# Fitting a nanobody to a DUF2218 domain

How does a binder cover an oily patch without stranding the charges around it? That is the problem posed by this site on a DUF2218 domain-containing protein from Actinomycetaceae, where hydrophobic side chains sit among arginines, histidines and acids.

The target: MESVATVTTSRAARYGKQLAAHMGRRISASWDGESGSLEFSDSCAVGLHASDEALTMSLKCPSDEIGHFESVIGRHLARFGAREALTVCWIRDDGSEGTTQGPFTPESKPAG

The starting nanobody: EVQLVESGGGLVQAGGSLRLSCVASGITIEDAMMAWYRQPPGNERDWVATIFEDYEGYADSVKGRFTVSRDNAKNTLYLQMNSLEPEDTATYYCWDYLRRIWGQGTLVTVSS

Predicted starting complex, target first:
């Protein structure tokens, strides 16, 4: 199954880099300045692509896992973009509704 | 040197409960992204649950019945399985997303 989120922002490359760097401490991740990937398993990965206007995230995942990974990816991006009130809405290729993450309220800097 | 060792499997009656353990060595699970998978006899490995940061995700077939958790002091991942059904019969594996390694598995058999 495939799910796609297109997040409108002029900071797409910045967020893509940030997402790959943050997740890359815990999963296989790559970023080349414009495109990248997060690889969760042999059957579950997301492709990242930044344009001047949007970050596009293309998730390929088994149907029983896909909502879970939409949430993992979308929550991190929405948190990084809290000052822009980013909302991440996923659209699935089988016609089922995807999940939505954010917007989050900007926080004061937490300890740690 | 990284190892994941599952235990706690066995024969249980339908409606019963069981807690599985996955003891990790060579890694610290506190900040790791970890999962439980299961392989029913003669079938492919299916996703069960994932834990990462403050997030827990579950397959639809186990939602409300299974709970993933960890004990950082014991470096151990748990799967609490309640209201077990014969369809939950499988070998259960833990998975480390960064190192992409499996444990050896623990067999759960749920009888009618």

All structures and outcomes here come from computation, not experiment. Numbering runs sequentially along each chain rather than following an antibody scheme. Every swap is in the binder, and each variant is built on and compared with the best design so far, initially the starting nanobody.

## Tyrosine 55 to phenylalanine, arginine 100 to serine

In CDR2, Tyr55 hydrogen-bonds to the target's His68 and touches Val72. In CDR3, Arg100 touches the target's Ser41 and forms a salt bridge with Asp42. Do these swaps improve, impair or maintain binding?

They likely maintain it. Phe55 lies against the target's Val72, Arg75 and His76, while Ser100 has no steady partner. The lost polar contacts may be dispensable, or offset by the new packing.

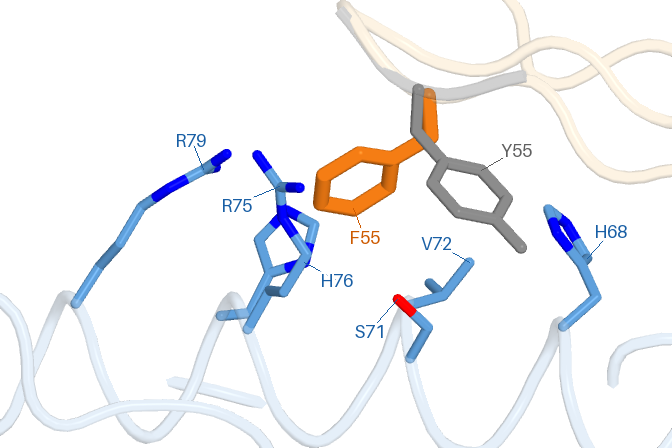
Tyrosine 55 to phenylalanine near the target's His68 and Val72, with the old side chain gray, the new one orange and target residues blue. The close-ups each come from a single predicted structure, whose polar contacts are dashed; some don't hold up in repeat predictions, and the text doesn't count them.

## Threonine 50 to isoleucine, glycine 57 to tyrosine

In CDR2, Thr50 rests on the target's His68, which Gly57 only grazes. Does this variant give the target a stronger partner?

No, a weaker one is predicted. No reliable binding arrangement emerges, so crowding by the larger side chains is only a guess.

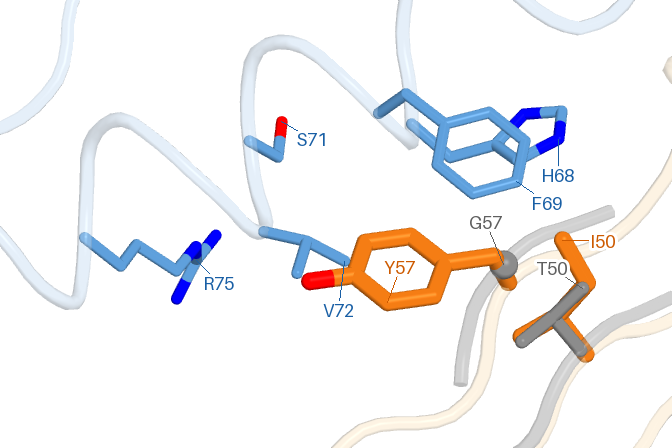
Threonine 50 to isoleucine and glycine 57 to tyrosine near the target's His68.

## Threonine 50 to tryptophan, phenylalanine 52 to glycine, glutamate 53 to aspartate

Thr50 meets the target's His68, Phe52 contacts Met23, Arg26, Val72 and His76, and Glu53 hydrogen-bonds to His22 and His76. Are these CDR2 swaps worth it?

Probably not; binding is predicted to fall. Trp50 reaches the target's His68, Phe69 and Val72, but Gly52 loses contact and Asp53 keeps only His22. The added ring apparently cannot cover the losses.

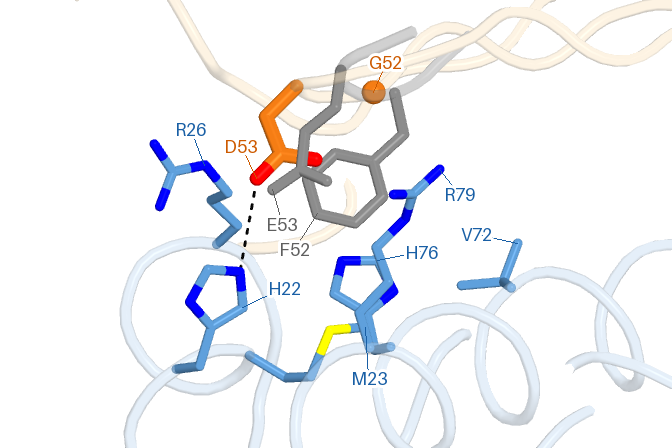
Phenylalanine 52 to glycine and glutamate 53 to aspartate near the target's His22 and His76.

## Tryptophan 95 to isoleucine, leucine 98 to histidine

In CDR3, Trp95 leans on the target's Ser41. Leu98 touches the target's Arg26 and Ile27, with a backbone-to-backbone hydrogen bond to Arg26. Are the swaps harmful or helpful?

Harmful, the prediction says. Ile95 loses contact and His98 keeps only the target's Ile27, suggesting a looser CDR3.

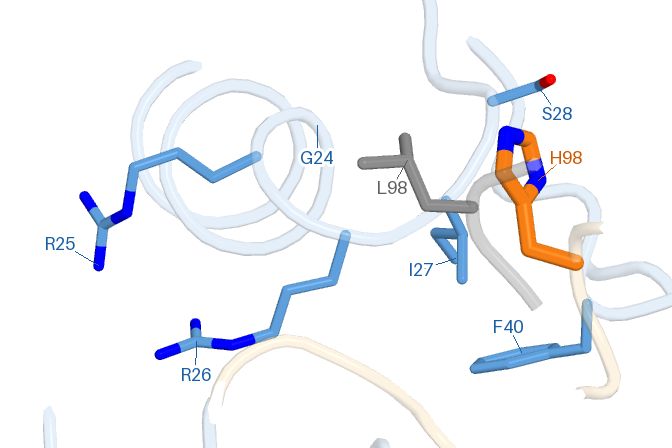
Leucine 98 to histidine near the target's Arg26 and Ile27.

## Threonine 50 to asparagine, tyrosine 97 to phenylalanine, leucine 98 to isoleucine

Thr50 touches the target's His68, CDR3's Tyr97 nestles against Ile27, Phe40 and Phe69, and Leu98 holds Arg26 and Ile27. Should we expect the binder to improve?

No, expect no meaningful change. The binder shifts: Asn50 hydrogen-bonds to the target's His68, Phe97 meets Glu65, His68 and Phe69, and Ile98 keeps only Ile27. New salt bridges to the target's Arg26 and Glu65 may balance the losses.

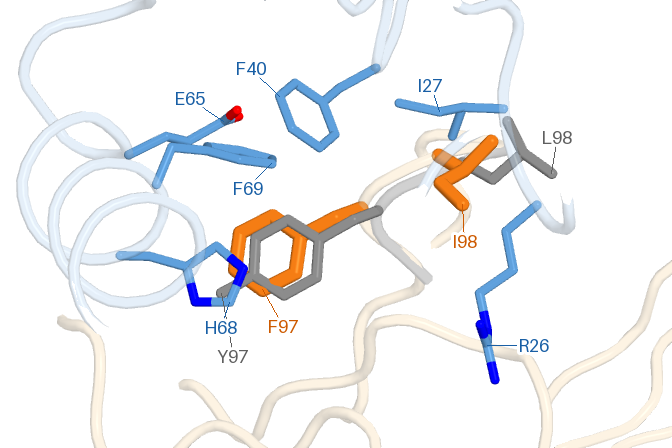
Tyrosine 97 to phenylalanine and leucine 98 to isoleucine near the target's Ile27 and Phe69, with the old binder overlaid on the new pose.

## Phenylalanine 52 to valine, tyrosine 97 to phenylalanine, arginine 100 to histidine

Phe52 and Tyr97 cover hydrophobic target residues, and Arg100 pairs with the target's Asp42. Do these swaps make the binder less effective?

Yes, far less in the prediction, with no credible pose. Disturbing both loops may be too much, but no swap can be singled out.

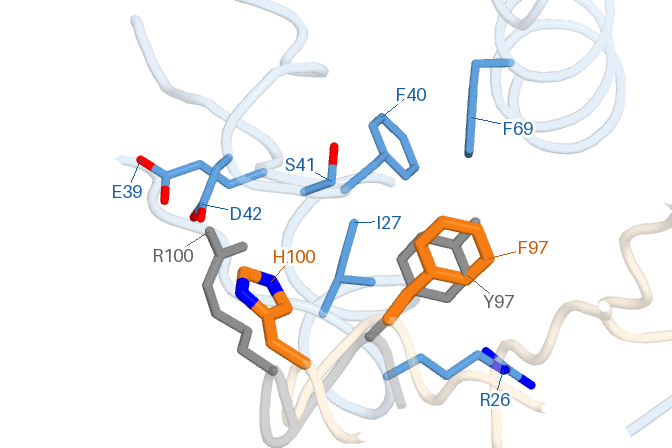
Tyrosine 97 to phenylalanine and arginine 100 to histidine near the target's Phe40 and Asp42.

## Aspartate 31 to tyrosine, leucine 98 to arginine

Asp31, in CDR1, and Leu98 both hydrogen-bond to the target's Arg26 through their backbones. Does binding improve, decline or hold?

It likely declines. Both bonds survive, and Arg98 adds a hydrogen bond to the target's Gly24 backbone and contact with Arg25. Removing an acid and adding a positive charge beside two target arginines may outweigh those gains.

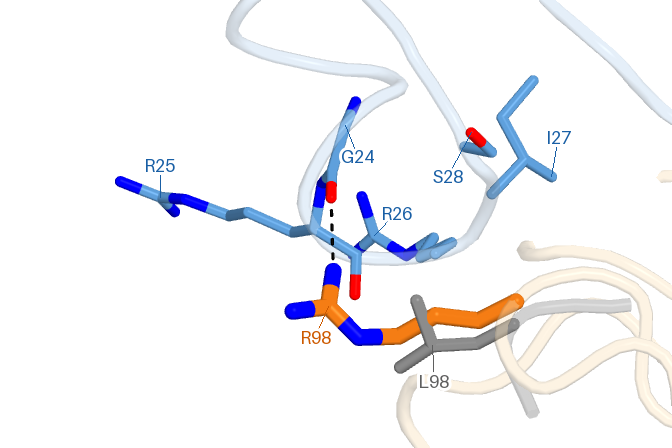
Leucine 98 to arginine near the target's Gly24, Arg25 and Arg26.

## Phenylalanine 52 to leucine, tyrosine 97 to leucine

Phe52 sits by the target's Met23 and Val72, and Tyr97 by Phe40 and Phe69. Would two leucines make a stronger partner?

No, a much weaker one is predicted, without a dependable pose. Leucine keeps the greasiness but perhaps lacks the shape needed at one or both positions.

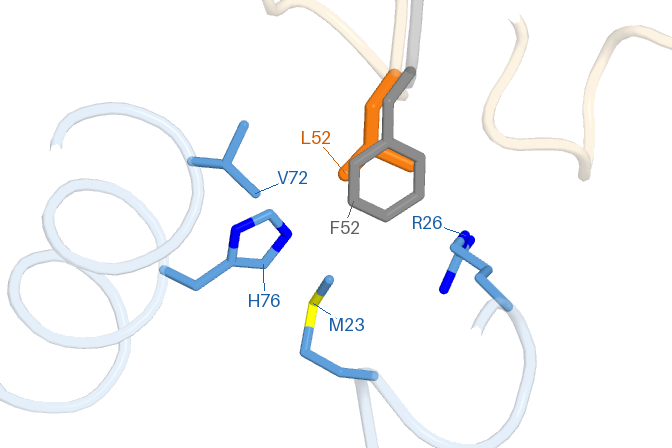
Phenylalanine 52 to leucine near the target's Met23, Arg26, Val72 and His76.

## Tyrosine 55 to histidine, leucine 98 to aspartate

Tyr55 touches the target's His68 and Val72, and Leu98 its Arg26 and Ile27. Is this pair worth making?

Probably not; weaker binding is predicted. His55 hydrogen-bonds to the target's Arg75 and Arg79 instead, while Asp98 keeps Arg26 but loses Ile27. The binder's Asp54 also loses its salt bridge to Arg75. The new polar contacts seem a poor exchange.

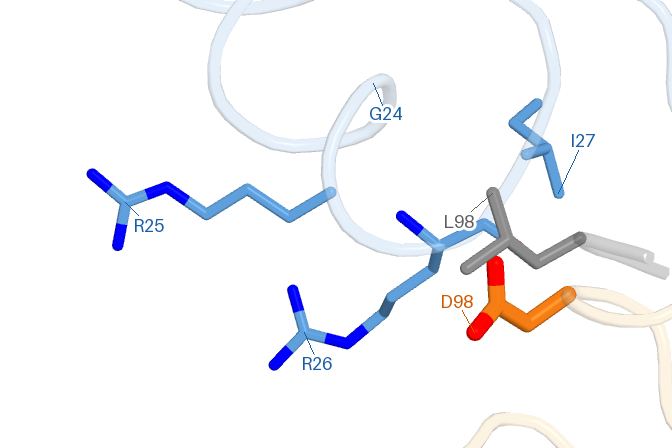
Leucine 98 to aspartate near the target's Arg26 and Ile27.

## Phenylalanine 52 to tyrosine, glutamate 53 to aspartate, tyrosine 97 to arginine

Phe52 and Glu53 both contact the target's His76, while Tyr97 covers Ile27, Phe40 and Phe69. Do the swaps help or harm?

They are predicted to do great harm, leaving no trustworthy pose. Burying arginine in that oily patch could be costly, though the other swaps may contribute.

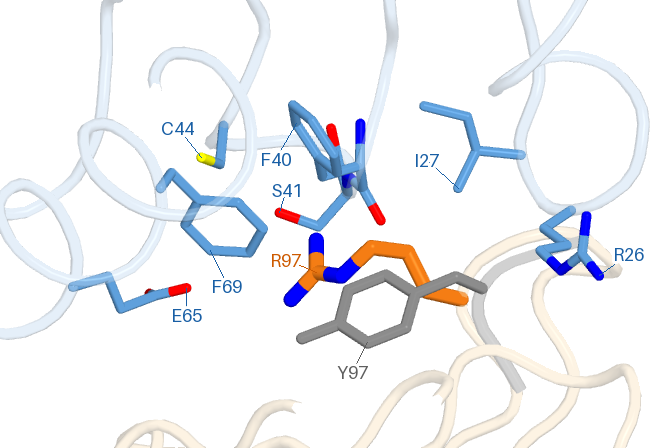
Tyrosine 97 to arginine near the target's Ile27, Phe40 and Phe69, with the variant overlaid on the earlier pose.

## Methionine 33 to isoleucine, tyrosine 55 to leucine, tyrosine 97 to phenylalanine

CDR1's Met33 touches the target's Phe40, Phe69 and Val72. Tyr55 bonds to the target's His68, and Tyr97 covers Ile27 and both phenylalanines. Should we expect an improvement?

No, expect a decline. Ile33 contacts only the target's Arg26 and Phe40, Leu55 meets Ser71, Val72 and Arg75, and Phe97 loses Ile27. Thinner hydrophobic coverage may be responsible, along with the lost bond from the binder's Tyr37 to the target's Glu65.

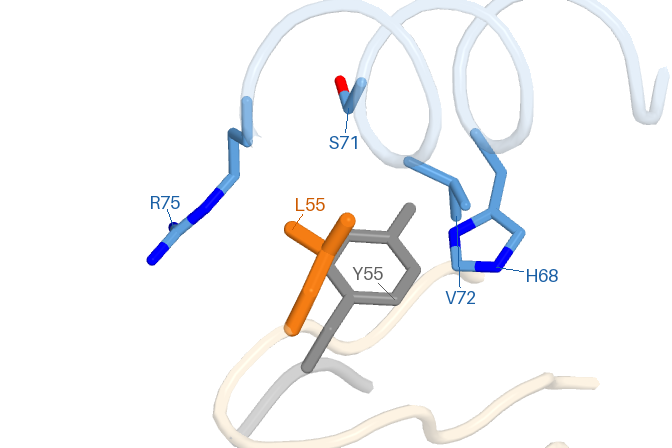
Tyrosine 55 to leucine near the target's Ser71, Val72 and Arg75.

## Tyrosine 55 to leucine, glutamate 56 to leucine

Tyr55 contacts the target's His68 and Val72, while its CDR2 neighbor Glu56 has no lasting partner. Is the binder less effective with two leucines here?

No, it is predicted to be more effective, and this becomes the best design so far. Leu55 rests on the target's Val72 and Arg75, and Leu56 just brushes His68. Shedding an unpaired charge may help, but these sparse contacts don't explain the gain.

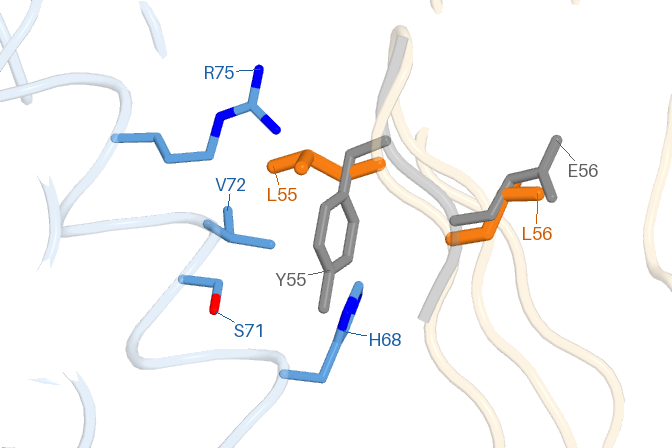
Tyrosine 55 to leucine and glutamate 56 to leucine near the target's His68, Val72 and Arg75.

## Threonine 28 to isoleucine, leucine 55 to tyrosine

Thr28, in CDR1, makes no consistent contact, and Leu55 lies on the target's Val72 and Arg75. Will binding rise, fall or stay level?

It likely falls. Ile28 also stays clear of the target, while Tyr55 keeps both contacts and adds a hydrogen bond to Arg75. Nothing in these contacts accounts for the drop.

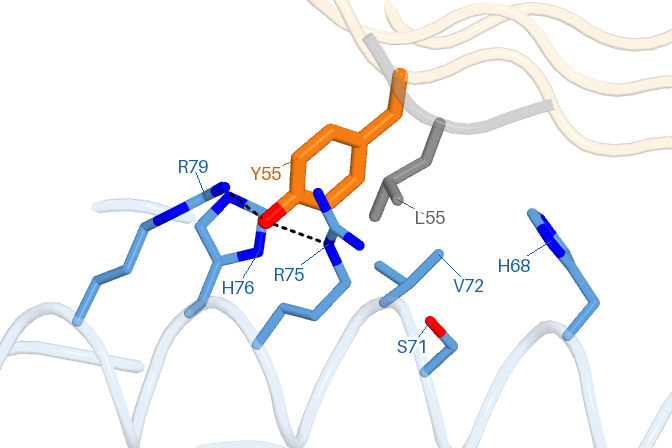
Leucine 55 to tyrosine near the target's Val72 and Arg75.

## Methionine 34 to leucine, phenylalanine 52 to proline, leucine 55 to tyrosine

CDR1's Met34 has no regular target contact. Phe52 touches the target's Met23, Arg26, Val72 and His76, and Leu55 touches Val72 and Arg75. Does the target get a stronger partner?

Yes, a stronger one is predicted, and all three swaps join Leu56 in the best design so far. Leu34 remains out of contact and Pro52 only skims the target's Arg26. Tyr55 now covers the target's Met23, Val72 and His76, and makes a backbone hydrogen bond with His68. Proline may shape the loop so that tyrosine takes over the vacated space, though no swap is tested alone.

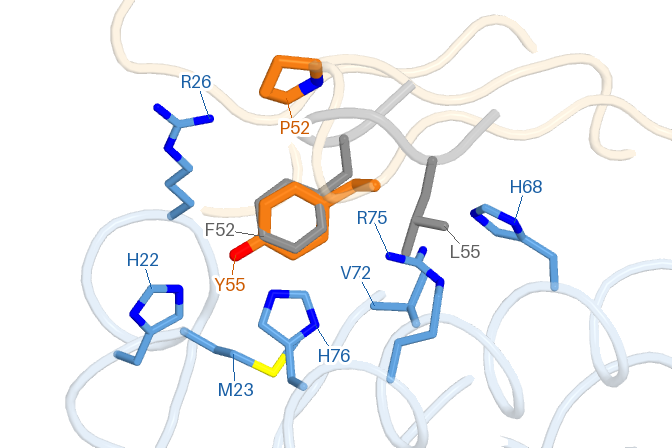
Phenylalanine 52 to proline and leucine 55 to tyrosine near the target's Met23, Val72 and His76.

## Aspartate 54 to glutamine, tyrosine 55 to arginine

Asp54 now makes a backbone hydrogen bond with the target's Arg75, and Tyr55 sits against Met23, Val72 and His76. Are these swaps worthwhile?

Probably not; a steep fall in binding is predicted. The binder moves, with Arg55 bonding backbone to backbone with the target's terminal Gly112, which Gln54 scarcely touches. A more positive loop plausibly suits the target's arginine-bearing helix poorly.

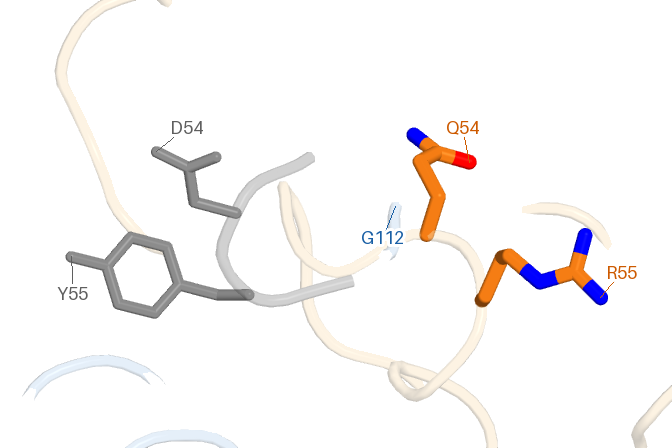
Aspartate 54 to glutamine and tyrosine 55 to arginine near the target's Gly112, with the old binder overlaid on the new pose.

## Proline 52 to phenylalanine, tyrosine 55 to aspartate, tyrosine 97 to phenylalanine

Pro52 grazes the target's Arg26, Tyr55 covers Met23, Val72 and His76, and Tyr97 covers Ile27, Phe40 and Phe69. Is this set harmful or helpful?

Very harmful, according to the prediction. Phe52 regains its old contacts and Asp55 forms a salt bridge with the target's Arg75, but Phe97 loses Ile27. An exposed charge pair may be worth less than the packing given up.

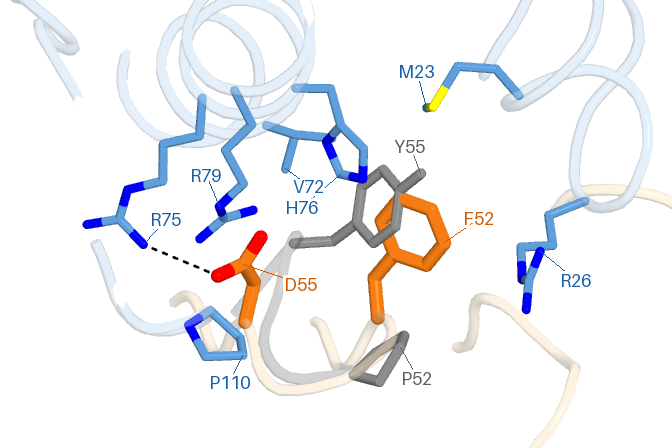
Proline 52 to phenylalanine and tyrosine 55 to aspartate near the target's Val72 and Arg75, with the old binder overlaid on the new pose.

## Leucine 34 to methionine, proline 52 to phenylalanine, tyrosine 55 to glutamine

Leu34 sits off the interface, Pro52 lightly touches the target's Arg26, and Tyr55 lies on Met23, Val72 and His76. Can we expect a better binder?

No, expect a weaker one. Met34 makes no steady contact, Phe52 returns to its former partners, and Gln55 touches the target's Val72 and hydrogen-bonds to Arg75. The proline and tyrosine combination may simply fit this surface better.

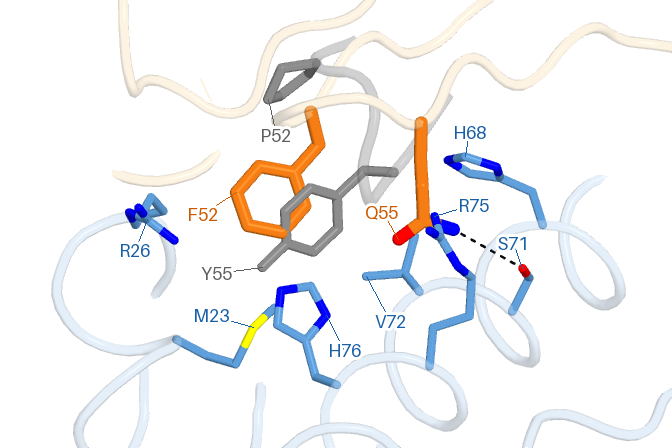
Proline 52 to phenylalanine and tyrosine 55 to glutamine near the target's Met23, Val72 and Arg75, with the old binder overlaid on the new pose.

## Proline 52 to leucine, leucine 98 to proline

Pro52 has only a glancing contact with the target's Arg26, while Leu98 bonds to that residue's backbone. Does moving the proline make the binder less effective?

Yes, a large loss is predicted, and no convincing pose appears. Proline has no backbone NH to donate, which could break the bond at position 98, and Leu52 may also reshape CDR2.

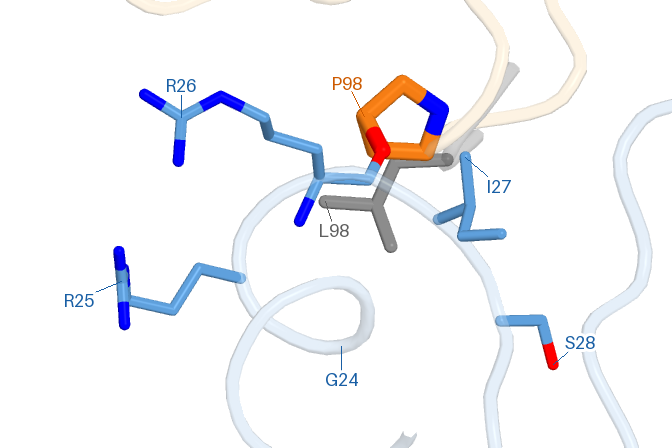
Leucine 98 to proline near the target's Arg26 and Ile27.

## Proline 52 to glutamine, tryptophan 95 to valine

Pro52 borders the target's Arg26, and Trp95 touches Ser41 and now hydrogen-bonds to the Phe40 backbone. Is binding improved, impaired or maintained?

It is likely impaired severely, with the pose left uncertain. Valine lacks tryptophan's reach and ring NH, and glutamine lacks proline's rigidity; either could matter.

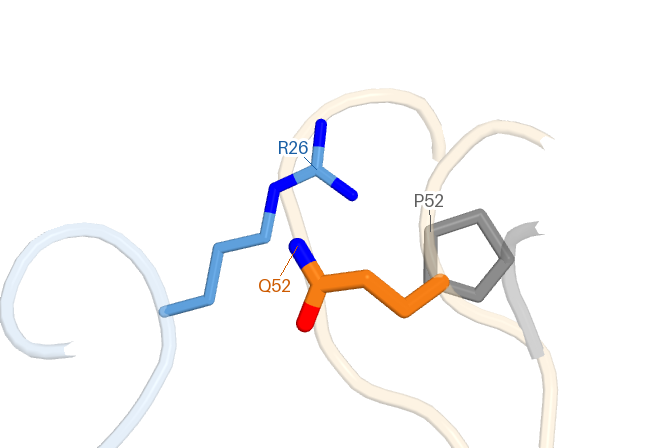
Proline 52 to glutamine near the target's Arg26, with the variant overlaid on the earlier pose.

## What this target wants

The best design overall differs from the start by methionine 34 to leucine, phenylalanine 52 to proline and glutamate 56 to leucine. It is predicted to bind far better, with a confidently modelled interface.

Its sequence: EVQLVESGGGLVQAGGSLRLSCVASGITIEDAMLAWYRQPPGNERDWVATIPEDYLGYADSVKGRFTVSRDNAKNTLYLQMNSLEPEDTATYYCWDYLRRIWGQGTLVTVSS

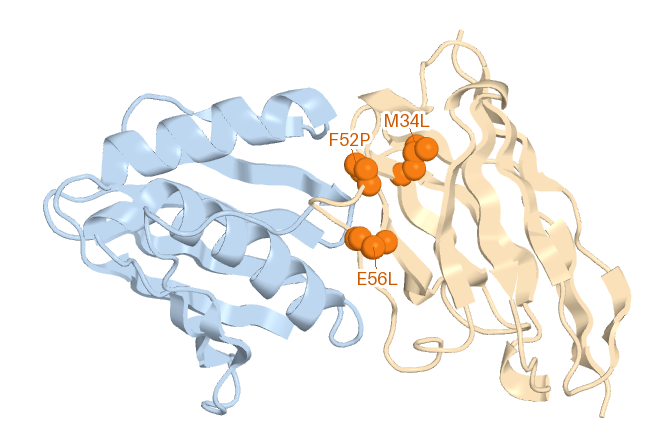
The final complex, with the target pale blue, the binder pale orange and the changed side chains as orange spheres.

The predictions favor aromatic cover for the target's hydrophobic surfaces: Tyr97 on Ile27, Phe40 and Phe69, and Tyr55 on Met23, Val72 and His76. The latter seems to depend on its surroundings, doing best alongside Pro52, Leu34 and Leu56. The binder's Met33 adds flexible packing against the target's Arg26 and Phe40.

They also favor keeping the backbone bonds from Asp31 and Leu98 to the target's Arg26, with leucine's side chain on Ile27, and the large Trp95 ring by Phe40 and Ser41. Framework Tyr37 and Trp47 cover the target's Glu65 and His68, while Arg100's salt bridge looks more negotiable.

Since swaps always come in groups, the warnings are tentative. The predictions disfavor charged side chains at binder positions 55, 97 and 98, smaller ones at 95, and proline at 98. Extra hydrogen bonds or salt bridges to the target's Arg75 are not, by themselves, a sign of better predicted binding.